Tuning a nanobody against a Carboxylicivirga thioesterase-like protein

The surface covered by this nanobody consists of a helix and the loop that follows it, along with neighboring strands, part of another helix and the target's N-terminus. The target is a fluoroacetyl-CoA-specific thioesterase-like domain-containing protein from Carboxylicivirga, possibly just one domain of it. All structures and mutation effects here were computed by a model, and none was measured.

Target sequence: MTTDCDKKHKGAPPSNYHLSVGSQNERKITVKKEDLATYLKTGQVPFISTAAMIVYMEQCCVALIDPNLPVGYDTVSTEMNVRHLTTAQVGEEIICKAHLKFMEGKKLFFDVAMINGKGESIGLGAHERYIVCHKTFVDEHTV

Starting nanobody: QVQLQESGGGLVQAGGSLRLSCAASGNIPSTEPYGWYRQAPGKEREFVAAINYFGSTNYADSVKGRFTISRDNAKNTVYLQMNSLKPEDTAVYYCASGRYGYWGQGTQVTVSS

The predicted pose of the binder on its target:
Amino acid sequence: MTTDCDKKHKGAPPSNYHLSVGSQNERKITVKKEDLATYLKTGQVPFISTAAMIVYMEQCCVALIDPNLPVGYDTVSTEMNVRHLTTAQVGEEIICKAHLKFMEGKKLFFDVAMINGKGESIGLGAHERYIVCHKTFVDEHTV
Amino acid sequence: QVQLQESGGGLVQAGGSLRLSCAASGNIPSTEPYGWYRQAPGKEREFVAAINYFGSTNYADSVKGRFTISRDNAKNTVYLQMNSLKPEDTAVYYCASGRYGYWGQGTQVTVSS
């Protein structure tokens, strides 16, 4: 069965049915060996890599928006800009935060952060996602 | 062929409970978000609840506090626990996959007063 995204919106931005500017999400994460720069080969220090931090930040944004999109819609990342400020080691509990700051047509703009148990910023950043029709987007970029 | 299969609907008295299940095909990626929607006779299909892979949820205002969506990622199954049912909850309930846009055939829920 074809979705409304595929049938009704010839180039128009999708309606934002349940997304609200100002929405926030937090996820508690325990740092794993697979998150370390040593494991990901992005350095020789045994602390969370910037790459893993970016993955967690992006996931926090996705978790915020997925339940609020209409059926057939998806988002793709178009920008991630982060500053890595301090370390986190294996076993450390950290909090990843996302805040939907602004929407413009199909564009979603987030502030993102990763915070340690002392309340210090491990990293801060801005993330942009673009709303797409899932089937159309995948079909247009496959084969 | 069938990508989503609902079960658990039926007739229940007001104030009662039902639990709906939605079995998703293994062909659908485990990271897929899912939702429940409902359609009463003569009305448009309306959103009920959604859940993503990470467990984040959203609920329609009309069901908050009464309905709970959950998922078992290992079984590719999504559930809707419906408590304190009202006659207004009478509808055909549909499971949907959020990105791929598959819909189940629906299961009838009828709440008698």

Numbering runs sequentially along each chain, with no antibody scheme. At the start, the binder's CDR2 lay along the target's helix around A63 and D66 and reached the loop at P67. CDR3 met target G72, D74 and H134, while framework residues Y37 and W103 rested against target V71. Each variant was compared with its parent, the best design up to that point, and every mutation named is in the binder.

The first variant carried R99→Q in CDR3, and its predicted effect was negative. The arginine had formed salt bridges with target D66 and D74 and leaned against H134. With glutamine, the model could not place the binder reliably. Glutamine is shorter and neutral, so it probably could not stand in for arginine between these acidic side chains.

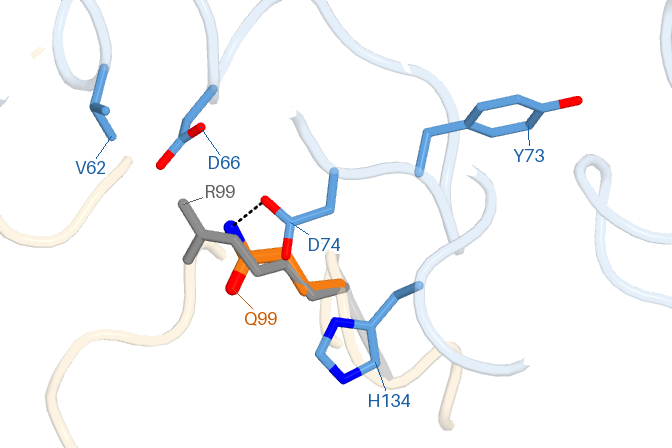
R99→Q near target D66, D74 and H134, with the old side chain in gray, the new one in orange and target residues in blue. The close-ups each come from a single predicted structure, whose polar contacts are dashed; the text goes by what most predictions agree on, which may be fewer bonds.

S56→Y in CDR2, together with G98→R in CDR3, was strongly disfavored by the calculation. In the parent, S56 hydrogen-bonded to the backbone of target A63, and G98 made a backbone-to-backbone hydrogen bond with target G72. The variant had no dependable binding geometry. Both mutations added bulk close to the target's main chain, so crowding was plausible, but neither could be blamed individually.

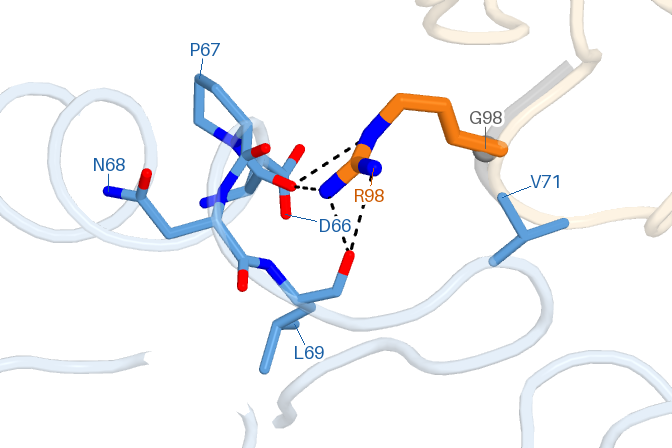
G98→R beside the target stretch from D66 to V71.

Combining P33→N in CDR1 with G98→S gave a much poorer predicted binder. P33 had rested against target D66, and G98 had supplied the backbone link to G72. Again the model settled on no clear arrangement. Proline and glycine both have unusual backbone preferences, so either replacement might have reshaped its loop.

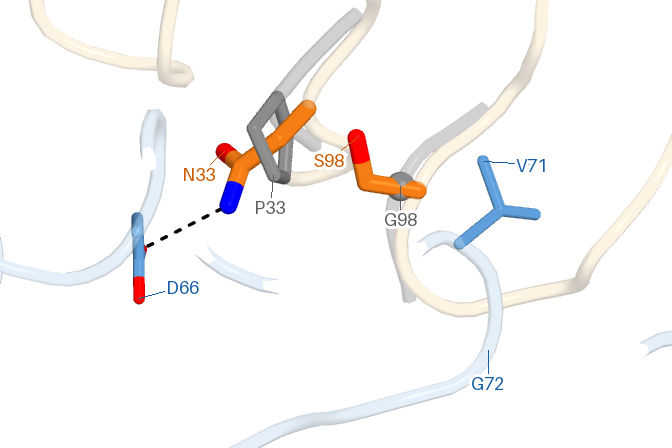
G98→S and P33→N with target D66, V71 and G72.

With T57→Y in CDR2, the nanobody was more likely to bind, by the model. Threonine and tyrosine alike only grazed target P67. The neighboring binder residue N58 even lost its hydrogen bond to the P67 backbone and its packing against N68, so the contacts did not explain the gain. This variant became the parent.

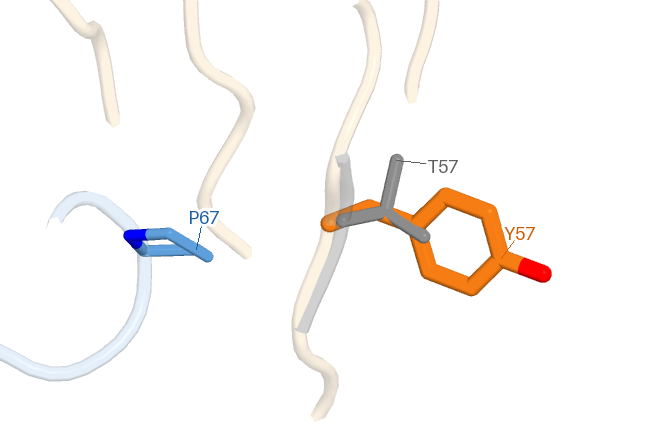
T57→Y next to target P67.

Y57→W plus G98→F had a strongly negative predicted effect. Tryptophan stayed as marginal to target P67 as tyrosine had been. F98 kept the backbone bond to target G72 and added contact with P67 and V71. More contact did not mean a better prediction, and the contacts gave no clear cause for the drop.

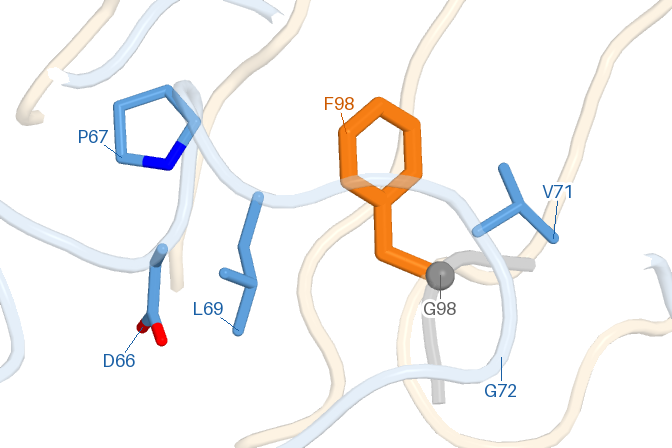
G98→F among target D66, P67, L69, V71 and G72.

The CDR2 pair A50→P and N52→D left the nanobody far less likely to bind, by the model. A50 had sat against target P67, and N52 had hydrogen-bonded to target D66. The variant's placement was too uncertain to read new contacts from. An aspartate facing D66 could be repelled, and proline could distort the strand leading into CDR2, but the two were not tested separately.

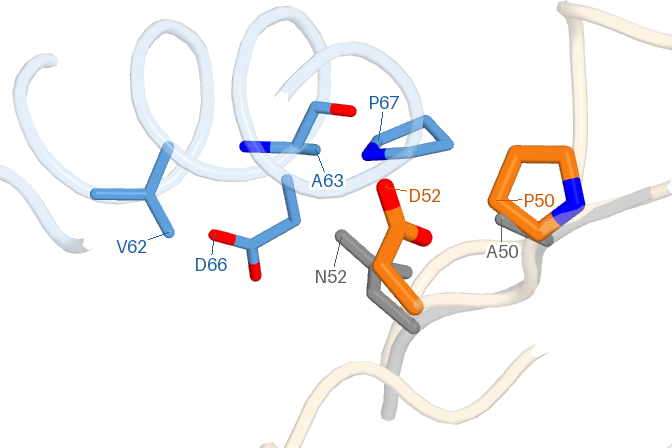
N52→D and A50→P, laid onto the parent's pose, near target A63, D66 and P67.

Y57→R with N58→K, also in CDR2, was heavily disfavored. Position 57 went from brushing target P67 to having no consistent partner. K58 preserved the asparagine's contact with P67 and hydrogen bond to target N68, and also packed against N68. Little changed directly, so losing the tyrosine or placing positive charges side by side may have been the cost.

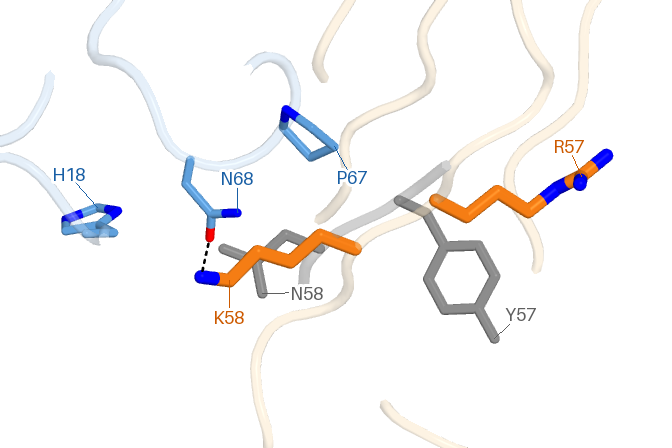
N58→K and Y57→R with target H18, P67 and N68.

The calculation strongly disfavored F54→N in CDR2 combined with Y100→I in CDR3. The F54 ring had lain across target R27, Q59 and A63, whereas asparagine hardly reached A63. Binder S56 also lost its hydrogen bond to the A63 backbone. I100 still touched target H134, as the tyrosine had. The visible damage was therefore around position 54, although a contribution from I100 could not be excluded.

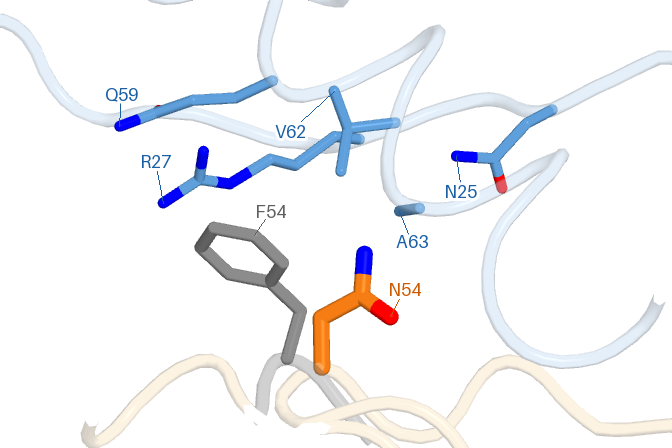
F54→N facing target R27, Q59 and A63.

A variant with F54→D and Y57→W was a far poorer predicted binder. Aspartate made only glancing contact with target R27 and A63, and W57 remained at the fringe of P67. Although R27 offered an opposite charge, no salt bridge appeared. Together with the asparagine variant, this suggested that the patch suits a broad nonpolar ring, which can cover the hydrocarbon parts of arginine and glutamine. Both tests included a second mutation, however.

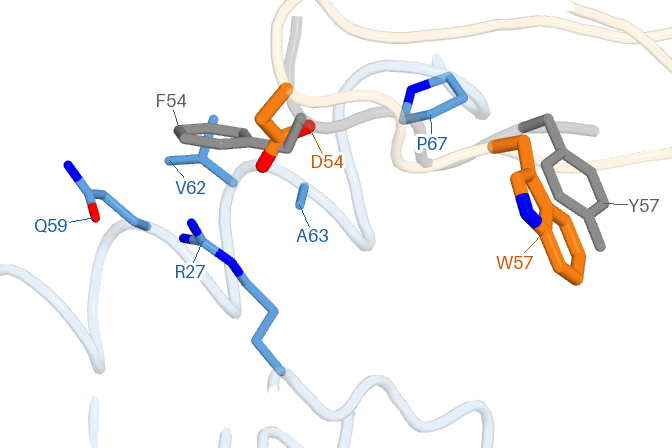
F54→D and Y57→W with target R27, Q59, A63 and P67.

For S56→N with G98→L, the predicted effect was positive. N56 stayed against target A63, but exchanged serine's hydrogen bond to that backbone for one to target N25 and no longer packed against P67. L98 retained the backbone bond to target G72. Next door, binder R99 gained hydrogen bonds to the backbones of target D66 and Y73 while giving up the D74 salt bridge and the H134 contact. That reseating may have helped, though the credit could not be divided between the mutations. Glycine was evidently not required at 98, and both changes were carried forward.

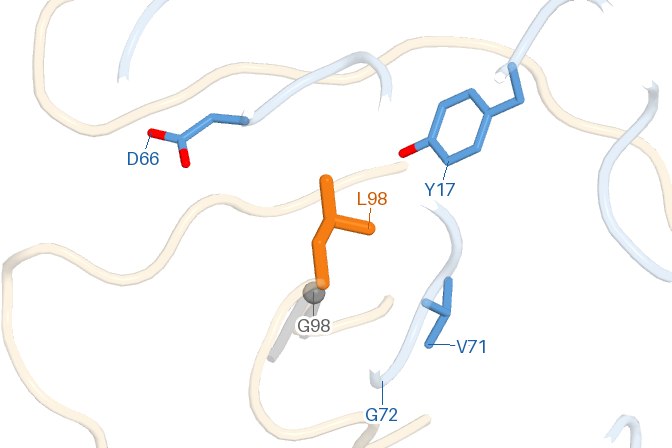
G98→L near target Y17, D66, V71 and G72.

N56→V made the nanobody less likely to bind, by the model. Valine touched target A63 and P67, but the hydrogen bond to N25 was gone. Since serine and asparagine had each found a polar partner from here, the position seemed to favor a compact side chain able to hydrogen-bond.

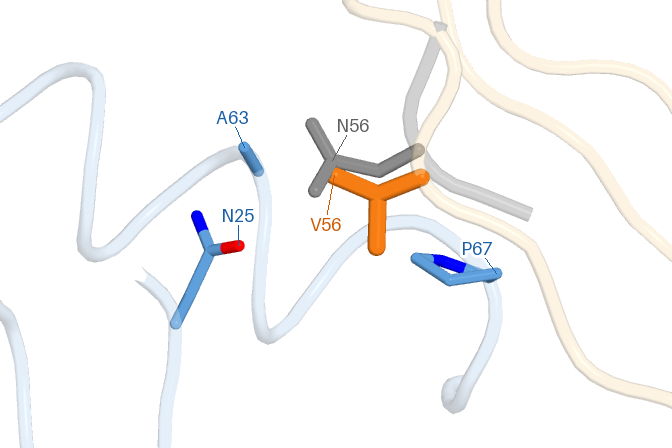
N56→V with target N25, A63 and P67.

Changing the end of CDR3 with G101→R and Y102→D had a large negative predicted effect. G101 had skimmed target T2, T3, V71 and G72, and arginine now pressed against V71 and G72. Y102 had lightly touched target M1, while aspartate made no lasting contact. Binder R99 regained its D74 salt bridge and H134 contact but lost its bond to the D66 backbone, and binder N52 lost its hydrogen bond to D66. The new side chains may have shifted the binder enough to loosen its hold on that aspartate.

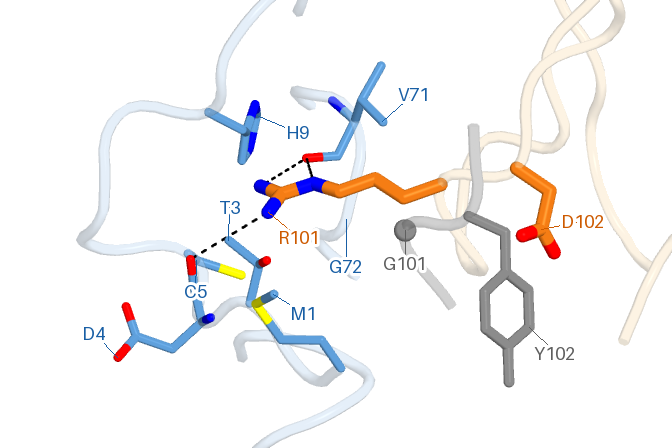
G101→R and Y102→D near target M1, T3, V71 and G72.

The reversion Y57→T was disfavored by the calculation. Either residue made only faint contact with target P67, and binder N52 actually gained packing against that proline. Tyrosine had now outperformed threonine in two backgrounds without an evident contact to account for it. An indirect effect on the shape of CDR2 was one possibility.

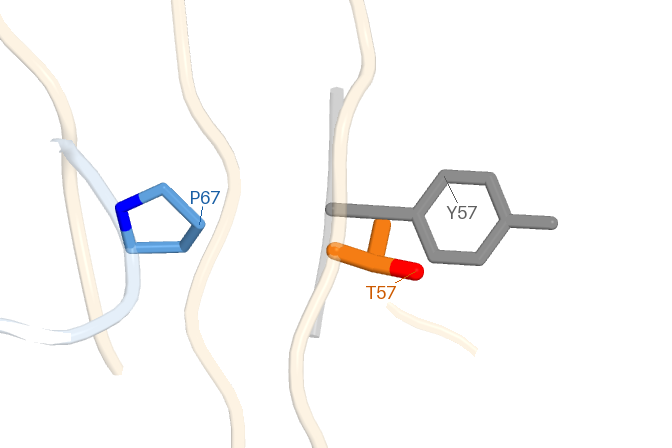
Y57→T beside target P67.

N52→S together with N56→T produced a better predicted binder. N52 had hydrogen-bonded to target D66 and the A63 backbone, whereas serine only brushed A63, D66 and P67. T56 dropped the bond to target N25 and instead bonded to the A63 backbone while sitting against that residue. Threonine is shaped like valine but has a hydroxyl, which fitted the apparent preference at 56, and the smaller serine may have given it room. Neither was tested alone, and the pair became part of the parent.

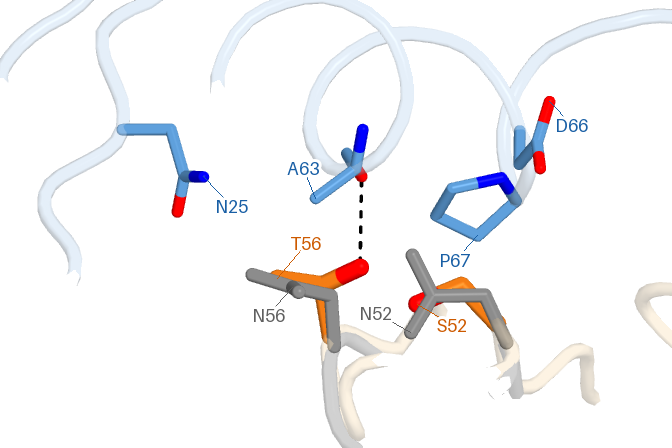
N56→T and N52→S with target N25, A63, D66 and P67.

By the model, S52→K with Y100→I was much less likely to bind. S52 had been in light contact with target A63, D66 and P67, and Y100 had rested on target H134. No trustworthy complex emerged for the variant. Lysine might have been too long for the space over the helix despite the nearby acid, but I100 had also appeared in an earlier disfavored variant and could have contributed.

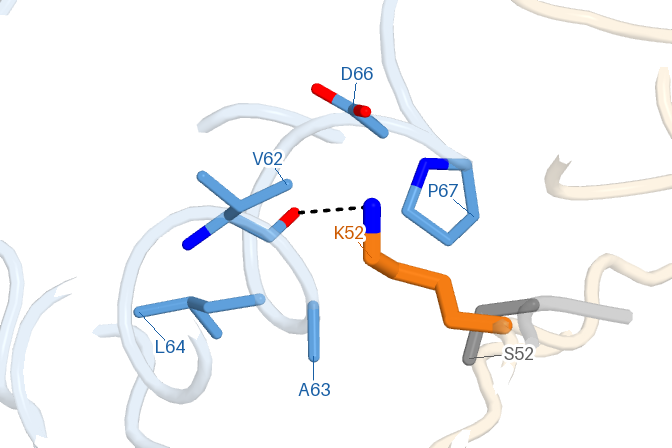
S52→K near target V62, A63, L64, D66 and P67.

Y57→W paired with R99→H gave a poorer predicted binder. Position 57 still only grazed target P67. R99 had made a salt bridge with target D66 and hydrogen bonds to the backbones of D66, L69 and Y73. Histidine hydrogen-bonded to D66, D74 and the Y73 backbone and touched H134, but lacked the salt bridge and the reach to L69. Binder N58 and A96 added packing against target N68 and V71, respectively. A shorter, mostly neutral side chain probably served this site less well, as with glutamine, though W57 may have shared the cost.

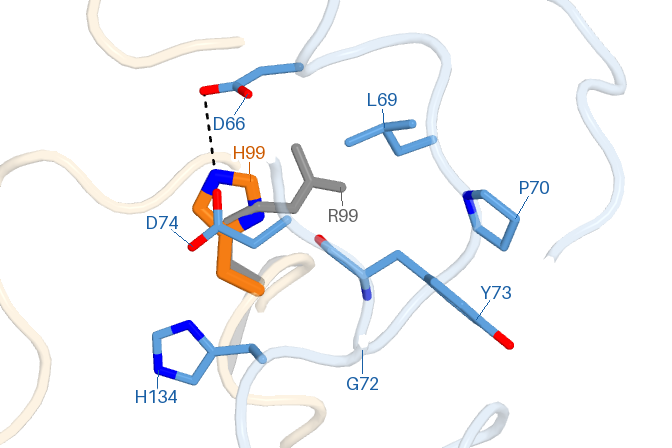
R99→H among target D66, L69, Y73, D74 and H134.

The predicted effect of L98→Y was negative. Tyrosine kept the backbone bond to target G72 and added contact with L69, P70 and V71, while binder N58 gained packing against N68. Binder R99 recovered the D74 salt bridge, but lost its bonds to the D66 and L69 backbones and its packing on L69. The ring seemed to gain its contacts at the arginine's expense, so the parent was kept.

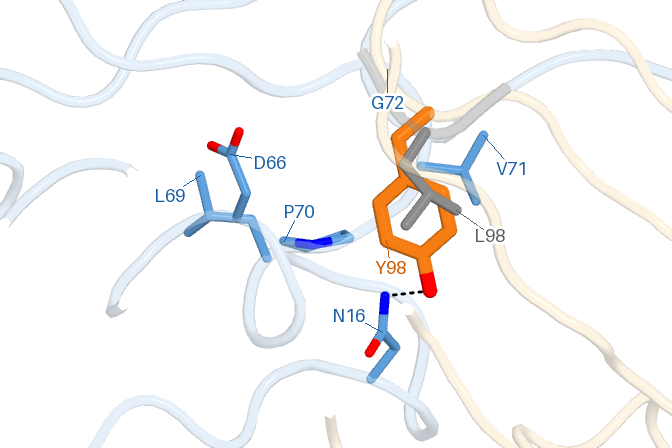
L98→Y near target D66, L69, P70, V71 and G72.

The best design overall carried N52→S, S56→T, T57→Y and G98→L. It was a far better predicted binder than the starting nanobody, and its interface was modelled with confidence.

Final nanobody: QVQLQESGGGLVQAGGSLRLSCAASGNIPSTEPYGWYRQAPGKEREFVAAISYFGTYNYADSVKGRFTISRDNAKNTVYLQMNSLKPEDTAVYYCASLRYGYWGQGTQVTVSS

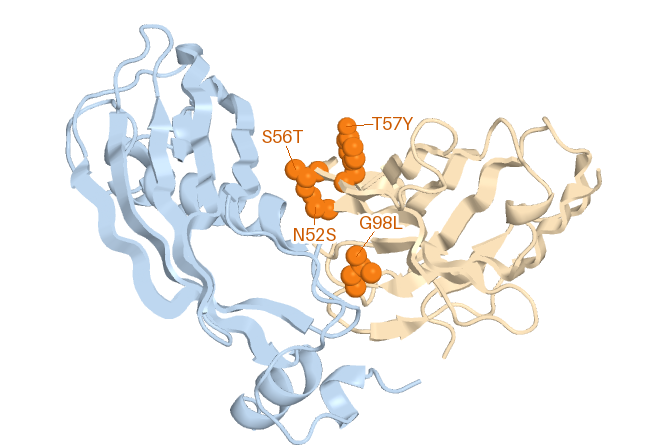
The final complex, with the target in pale blue, the binder in pale orange and the side chains that differ from the start as orange spheres.

For this target, the predictions favored arginine at binder position 99, paired with target D66 and bonded to the backbone of the following loop. In later variants, those backbone bonds accompanied better predictions than the D74 salt bridge did. They also favored phenylalanine at 54 over target R27, Q59 and A63, and a compact hydrogen-bonding residue at 56, best seen as threonine alongside serine at 52. Leucine suited 98, whose backbone bonded to target G72, and tyrosine was preferred at 57 for reasons the contacts left open. Binder P33, Y37, A50, N58, Y100 and W103 completed the interface, though none was tested alone.

The clearest things to avoid, by the model, were glutamine at 99, valine at 56, threonine at 57 and tyrosine at 98. Small polar residues at 54, phenylalanine at 98, and charges introduced at 52, 57, 58, 98, 101 or 102 were disfavored too, but only as parts of double mutations.